Shaping a minibinder for an AP-4 sigma subunit

The site on the AP-4 complex subunit sigma-1/sw-like protein from Daphnia poses a mixed chemical problem. Greasy helical surfaces lie beside charged side chains and exposed backbone, so a binder must cover nonpolar groups without stranding polar ones. Our starting point is a helical minibinder of 78 residues.

Target sequence: MFRFCAISNLNGEVKFSHYFESVLCAVTNLEREVVQECLNTGDKQGVIKRSDCLAVFKREGILCVVIGAVPSANVNIASDLLHCFAFILTNHLKNKTEMQTVHNKEVIHNILTQMVRGSVLETRISHIPALHDFQMQGGSEY

Starting binder sequence: MTKLEKLKEIMEDLAKKADEGEYTEDERYAIFPIKWALKYIEEGKEDKVEYLAKHAIRVFKRYPRLKEYAEKIEKVMN

Co-folded model of the target and the binder:
Amino acid sequence: MFRFCAISNLNGEVKFSHYFESVLCAVTNLEREVVQECLNTGDKQGVIKRSDCLAVFKREGILCVVIGAVPSANVNIASDLLHCFAFILTNHLKNKTEMQTVHNKEVIHNILTQMVRGSVLETRISHIPALHDFQMQGGSEY
Amino acid sequence: MTKLEKLKEIMEDLAKKADEGEYTEDERYAIFPIKWALKYIEEGKEDKVEYLAKHAIRVFKRYPRLKEYAEKIEKVMN
Repeated sequence: MFRFCAISNLNGEVKFSHYFESVLCAVTNLEREVVQECLNTGDKQGVIKRSDCLAVFKREGILCVVIGAVPSANVNIASDLLHCFAFILTNHLKNKTEMQTVHNKEVIHNILTQMVRGSVLETRISHIPALHDFQMQGGSEY
Repeated sequence: MTKLEKLKEIMEDLAKKADEGEYTEDERYAIFPIKWALKYIEEGKEDKVEYLAKHAIRVFKRYPRLKEYAEKIEKVMN
């Protein structure tokens, strides 16, 4: 069961948050603590196992992408989601910057809602994802 | 047939079977990236399709019933 997705800069400042079930996964200090632990590893990607959370993370340029799940979640499924999401994210943003993240929050939410239904992966495969053009969001051309 | 056309045929067959309920929930979780690969095939973005195809090959090898699709995709990629 997935709880949240966070995108931070390399200083641990969260610039985007998505909660898969807001009633069940209310944000406190957990998201910030998890992001900081991910960054403290110094690794490009990895897994953080906590008593309250299983988190997987991947650095994309100057961004850190984190997916948080319940402690009992399947690590392989979480990692597969992370890698697929990180790839899709970087191909739908003009570049991997804080500004692109902040300016395209609706697109990023849309990507995540097409990948995760409630708190579990969306399993209808033949339905091709419909995403709006990033250029319509007024994103940076730089 | 082009590389993308061969991949599309394999991936559409798998997607159809997955949506018809032939696979378990865990197997469908492994298959879900095919959804995005098919999107990129439709858009003609070969480099993005290749990334997701390679991802699918690695993931599918963890599941006995998906190994045949990993082999089919790998044959097209080589």

Everything said here about binding comes from computed structures and outcomes, not from measurement. Each mutant is built on, and compared with, the best design so far, called the incumbent. Mutations are always in the binder.

We need a binder at least as good as the incumbent. Does I31N+Y51R clear that bar?

Result: No, it is predicted to fall short. On the binder's second helix, Ile31 packs against target Ile125, whereas Asn31 finds no steady partner. On the third, Arg51 takes over the contact of Tyr51 with target Phe87. The binder shifts, and its first helix loses contacts. Giving up a nonpolar pairing may contribute.

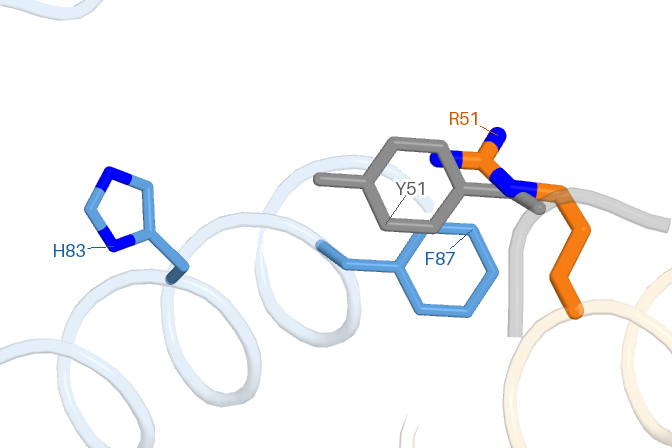
Y51R is shown near target His83 and Phe87, with the old side chain gray, the new one orange and target residues blue. These views use one predicted model apiece and draw its polar contacts as dashes; some don't hold up in repeat predictions, and the text doesn't count them.

Is A15Y+D19L+W36M a stronger or weaker binder than the incumbent?

Result: Weaker, in the prediction. On the first helix, Ala15 and Asp19 lie against target Ile125 and Ser126, with Asp19 supplying hydrogen bonds that leucine's side chain cannot. Their replacements reach only target Leu121 as the binder shifts. On the second helix, Met36 covers less of the target than Trp36, so both polar and nonpolar losses could matter.

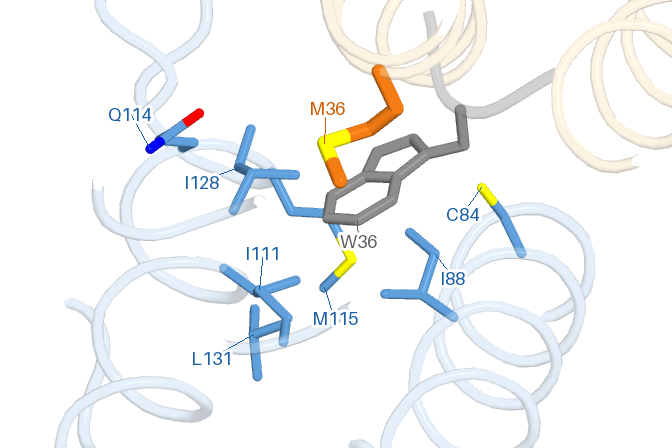
W36M is shown with target residues including Ile88, Met115 and Ile128.

How would you characterise the binding outcome of Y29H+Y40M?

Result: Predicted binding is greatly impaired. On the second helix, His29 keeps the contacts of Tyr29 with target Ile77 and Leu121 but loses Thr123. Met40 packs against target Asn91, which Tyr40 only grazes, and that asparagine loses its hydrogen bond to binder Lys48. Histidine may be too small and polar here, though these modest changes hardly explain so large a drop.

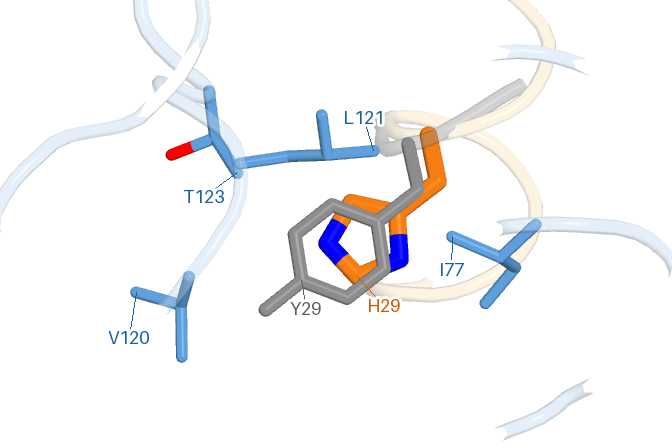
Y29H is shown with target Ile77, Val120, Leu121 and Thr123.

How does K35I+E42D+D47E alter the interaction between binder and target?

Result: The modelled interaction is enhanced, and this mutant becomes the incumbent. Lys35, on the second helix, hydrogen-bonds to the backbone of target Arg124; in the shifted pose, Ile35 instead packs against target Val120 and Thr123. Glu42 merely brushes target Ile128, but Asp42 forms a salt bridge with Arg124, as does binder Glu12. Position 47 makes no steady contact either way. Nonpolar packing and charge pairing plausibly work together, but neither is isolated.

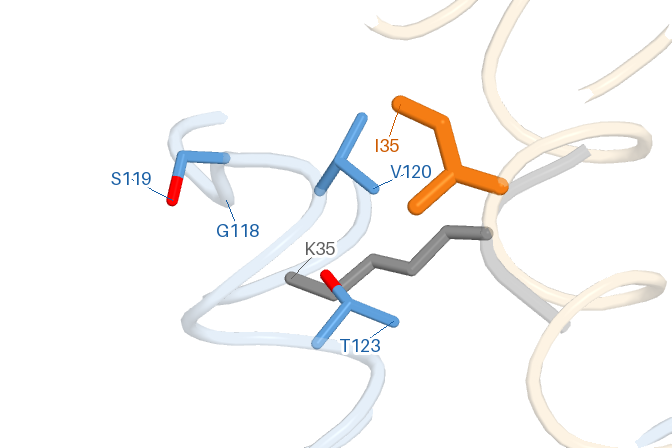
K35I is shown near target Val120 and Thr123, with the old binder laid onto the new pose.

Does Y29I+K39D+Y40I enhance binding to the target?

Result: No, it sharply reduces predicted binding. Tyr29 now spans target Phe2, Ile77, Leu81 and Val116, of which Ile29 keeps only Ile77. On the same helix, Lys39 hydrogen-bonds to target Thr123 and Ser126; Asp39, a poor partner for backbone carbonyls, does not. Ile40 gains packing around target Phe87 and Ile88, apparently too little to compensate, and the binder shifts.

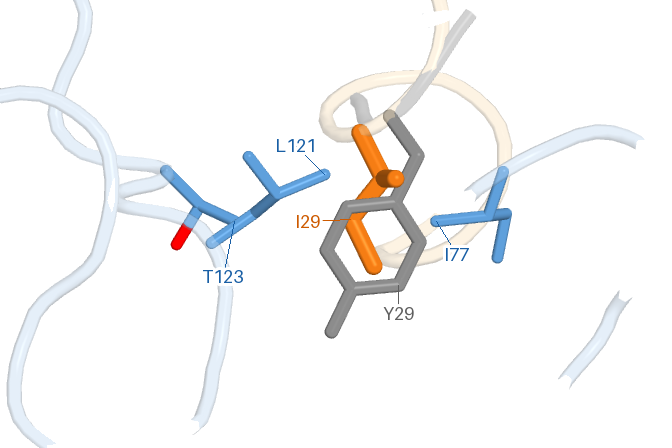
Y29I is shown near target Ile77, Leu121 and Thr123, with the old binder laid onto the new pose.

Does E12A+E22K meet the standard set by the incumbent?

Result: No, it is computed to fall short. Alanine cannot keep the salt bridge between first-helix Glu12 and target Arg124. Position 22, in a binder loop, has no steady target contact before or after. The lost charge pair is therefore the likelier cause, although Lys22 could act indirectly.

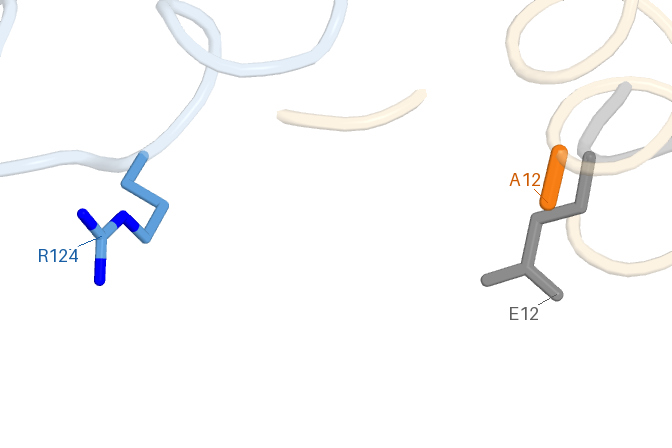
E12A is shown with target Arg124.

Is L38F+D42P+K48D stronger or weaker than the incumbent?

Result: Much weaker, as modelled. Second-helix Leu38 and Asp42 both engage target Arg124, through packing and charge respectively. Phe38 has no steady contact, and Pro42, which may also disturb the helix, meets target Asn91 instead. On the third helix, Asp48 retains target Phe87 but loses the Asn91 contact of Lys48. The shifted binder seems to surrender its hold on the arginine.

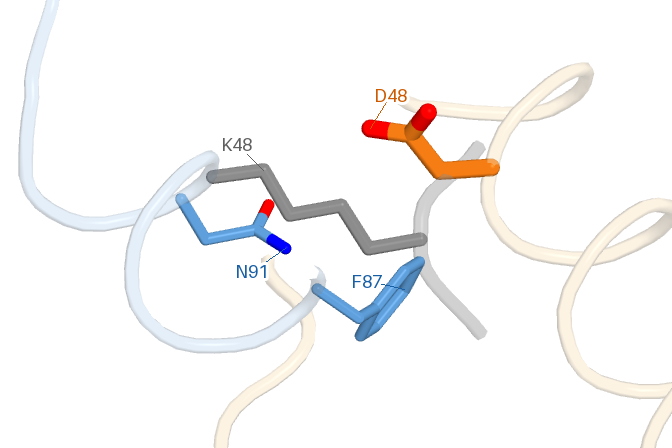
K48D is shown near target Phe87 and Asn91, with the old binder laid onto the new pose.

What is the binding outcome of Y29I+W36V?

Result: Binding is expected to be severely impaired. Ile29 reaches target Phe2 and Leu81 but loses Ile77 and Val116. Trp36 spans target Ile88, Ile111, Thr123 and Ile128, while Val36 meets only Leu131 in a shifted pose. Both replacements are nonpolar, which suggests that greasiness cannot stand in for the reach of these rings.

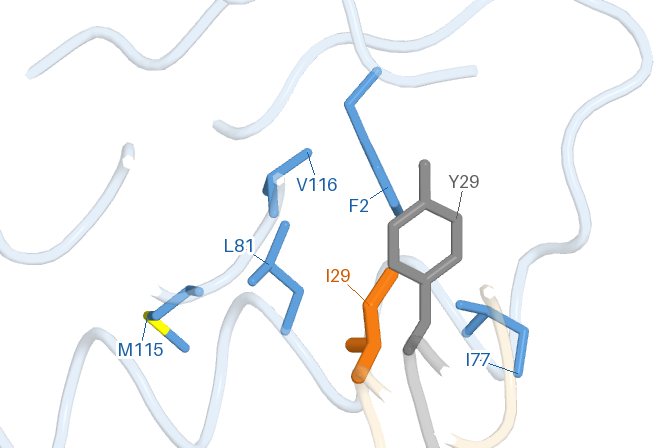
Y29I is shown with target Phe2, Ile77, Leu81, Met115 and Val116.

How does W36Q+L52M change the interaction?

Result: The predicted interaction is greatly diminished. Gln36 keeps only target Ile88 from the tryptophan's patch, and nearby binder Lys39 loses its hydrogen bonds. On the third helix, Met52 adds target Cys84 and Ile88 to the Phe87 contact of Leu52. That extra packing apparently cannot make up for a smaller, polar residue at 36.

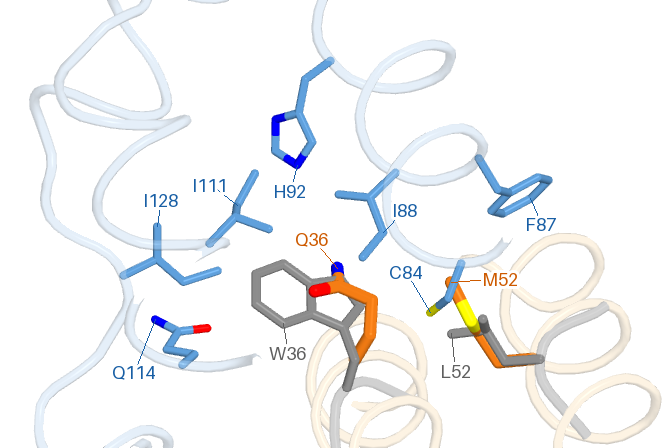
W36Q and L52M are shown with target residues including Cys84, Phe87, Ile88 and Ile111.

Does D19L+K39Q+K48I improve binding?

Result: No, computed binding falls steeply. Asp19 hydrogen-bonds to the backbone of target Val120, and Lys39 to target Thr123 and Ser126. Leu19 and Gln39 only pack, against target Ile125 and Ile128 respectively, while Ile48 trades target Phe87 for Ile88. The binder adopts a different pose, perhaps because the lost hydrogen bonds helped to position it.

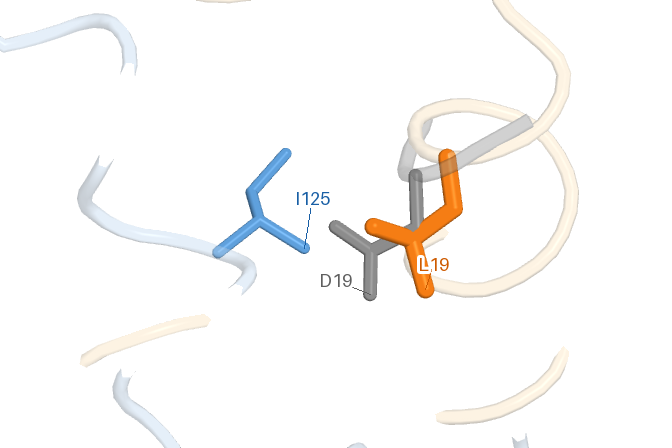
D19L is shown near target Ile125, with the old binder laid onto the new pose.

Is I35S+L38G at least as good as the incumbent?

Result: No, the prediction puts it behind. Ser35 still touches target Val120 but loses the Thr123 contact of Ile35. Gly38 scarcely reaches target Arg124, against which Leu38 rests. Both mutations remove nonpolar bulk, and glycine may also loosen the second helix.

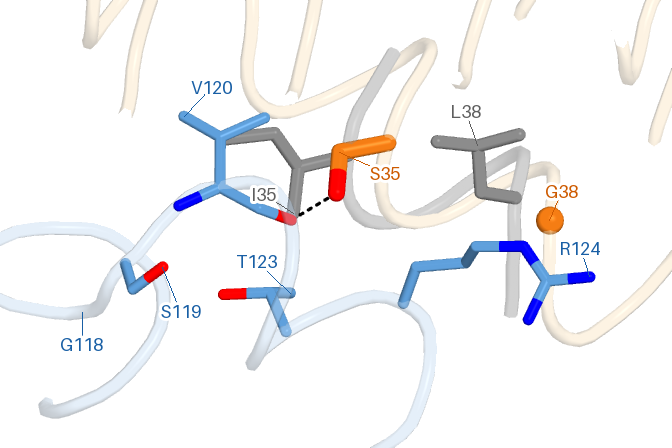
I35S and L38G are shown with target residues including Val120, Thr123 and Arg124.

Does D19V+F32L bind more strongly or more weakly than the incumbent?

Result: Far more weakly, by prediction. Valine removes the hydrogen-bonding side chain of Asp19, and leucine replaces second-helix Phe32, which lies against target Cys84, Ile88, Gln114 and Met115. The mutant cannot be placed on the target with confidence, so its contacts offer no explanation.

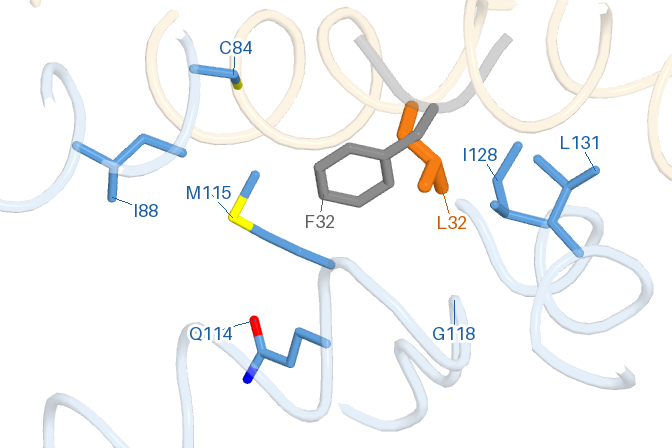
F32L is shown with target residues including Cys84, Ile88, Gln114 and Met115.

How would you describe binding after W36E+D42E+K48A?

Result: Modelled binding is impaired. Glu36 retains only target Ile88 and brings a charge to a largely greasy patch. Glu42 keeps the charge of Asp42 yet loses the salt bridge to target Arg124, hinting that side-chain length matters. Ala48 touches target Phe87 but no longer Asn91. Any of these losses could contribute.

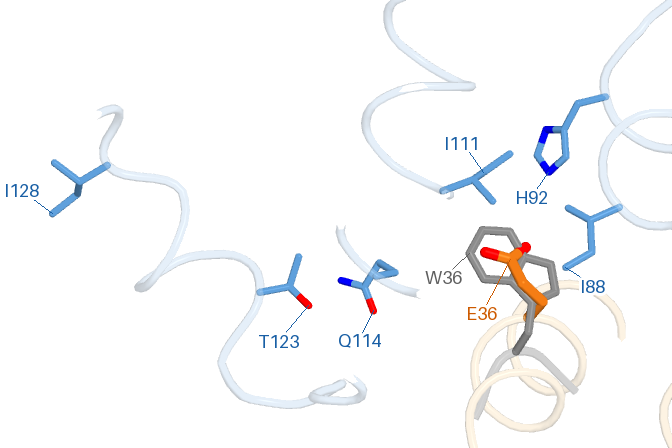
W36E is shown with target residues including Ile88, Ile111, Thr123 and Ile128.

What does F32N+A70R do to the interaction?

Result: The computed interaction is enhanced, and this mutant becomes the incumbent. Asn32 gives up the packing of Phe32 on target Cys84, Ile88 and Gln114, but stays against Met115 and hydrogen-bonds to its backbone. Binder Arg28 gains backbone hydrogen bonds to target Gln114 and Met115. Position 70, on the fourth helix, has no steady contact either way. Satisfying exposed backbone is the likely benefit, although Asn32 is not tested alone.

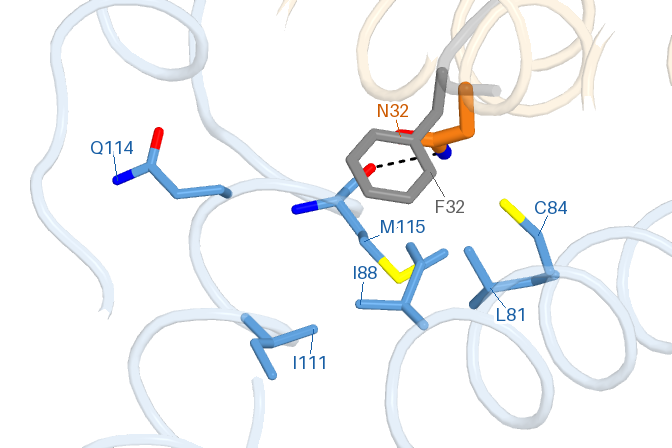
F32N is shown with target residues including Cys84, Ile88, Gln114 and Met115.

Does E12D+A15G enhance binding?

Result: Yes, it enhances predicted binding and becomes the incumbent. Asp12 preserves the salt bridge to target Arg124 without the packing of Glu12, and Gly15 only skims target Val120, which Ala15 rests against. Meanwhile binder Asp19 gains contact with target Ser119, and Lys39 with Thr123 and Arg124. Shorter side chains may let their neighbours settle closer, but the contacts leave the cause uncertain.

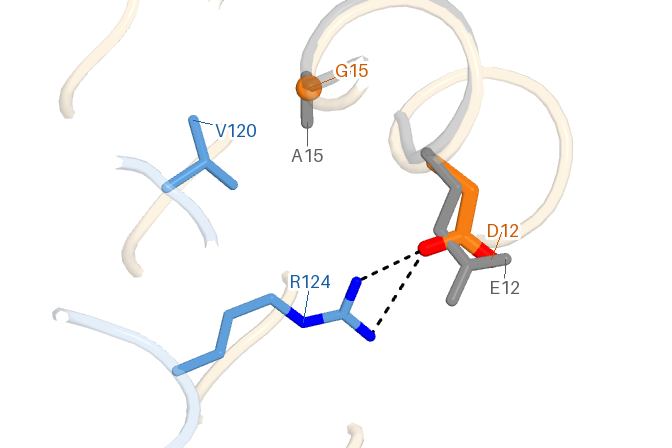
E12D and A15G are shown with target Val120 and Arg124.

Does Y40R+K48M match or surpass the incumbent?

Result: No, it is predicted to fall far short. Tyr40 now hydrogen-bonds to target His92; Arg40 loses that bond and packs against target Ile88, His92 and Phe134. Met48 keeps the partners of Lys48. The binder shifts and its Asp12 loses target Arg124, perhaps because a charged arginine sits poorly among those largely nonpolar neighbours.

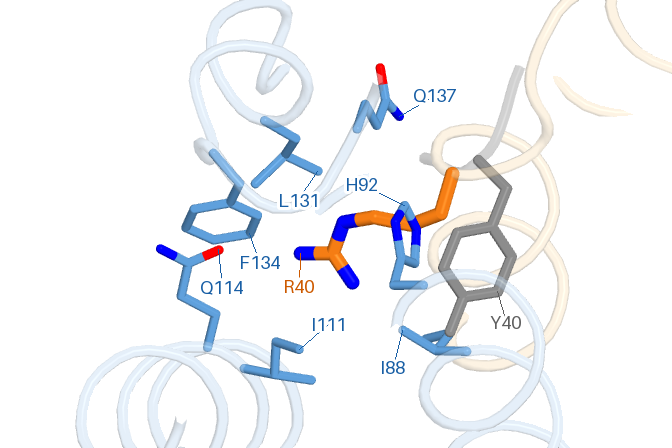
Y40R is shown near target Ile88, His92 and Phe134, with the old binder laid onto the new pose.

Is I35L+R62E a stronger or weaker binder than the incumbent?

Result: Far weaker, in the model. Leu35 keeps target Val120 but exchanges Thr123 for Gly118 and Ser119, and binder Arg28 loses backbone hydrogen bonds. On the third helix, Arg62 packs against target Asn76 and forms a salt bridge with Asp80; Glu62 does neither. Charge reversal is a plausible cause, though the altered branching at 35 may share responsibility.

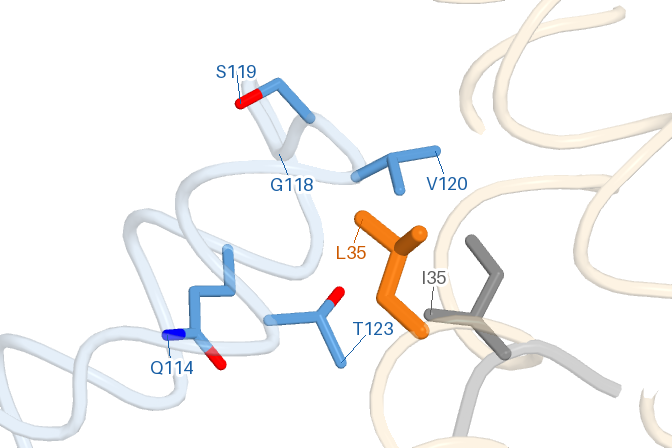
I35L is shown with target Gln114, Gly118, Ser119, Val120 and Thr123.

The best design overall carries E12D+A15G+F32N+K35I+E42D+D47E+A70R. It has a confidently modelled interface and is predicted to bind far better than the starting design.

Final binder sequence: MTKLEKLKEIMDDLGKKADEGEYTEDERYAINPIIWALKYIDEGKEEKVEYLAKHAIRVFKRYPRLKEYREKIEKVMN

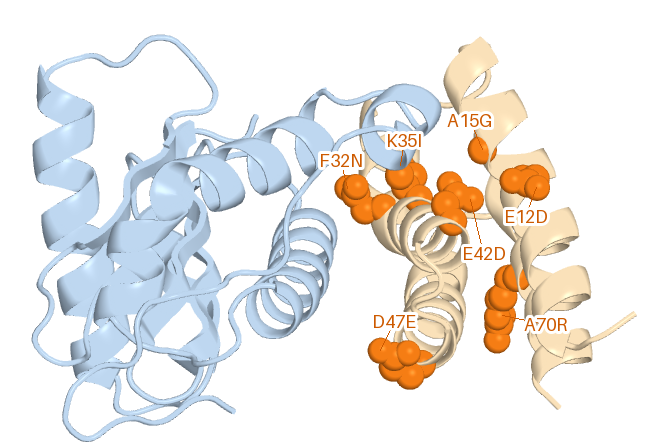
The final complex is shown with the target pale blue, the binder pale orange and side chains that differ from the start as orange spheres.

What does this target want? Because the mutations come in groups, preferences at single positions are inferences. The predictions favor large aromatics at binder positions 29 and 36: tyrosine against target Phe2, Ile77 and Val116, and tryptophan across target Ile88, Ile111, Met115 and Ile128. They favor isoleucine at 35 against target Val120 and Thr123, little bulk at 15, and leucine at 38 against target Arg124. Binder Lys48, Tyr51 and Leu52 cover target Phe87.

Around that packing, the predictions favor well-placed polar groups. Short acids at binder positions 12 and 42 pair with target Arg124, and binder Arg62 pairs with target Asp80. Binder Asp19, Arg28, Asn32 and Lys39 hydrogen-bond to target backbone between Gln114 and Ser126, while binder Tyr40 bonds to target His92. The changes to avoid, on these predictions, are shrinking the rings at 29 and 36, replacing Tyr40, making position 19 greasy, removing the lysine at 39, and breaking the salt bridges.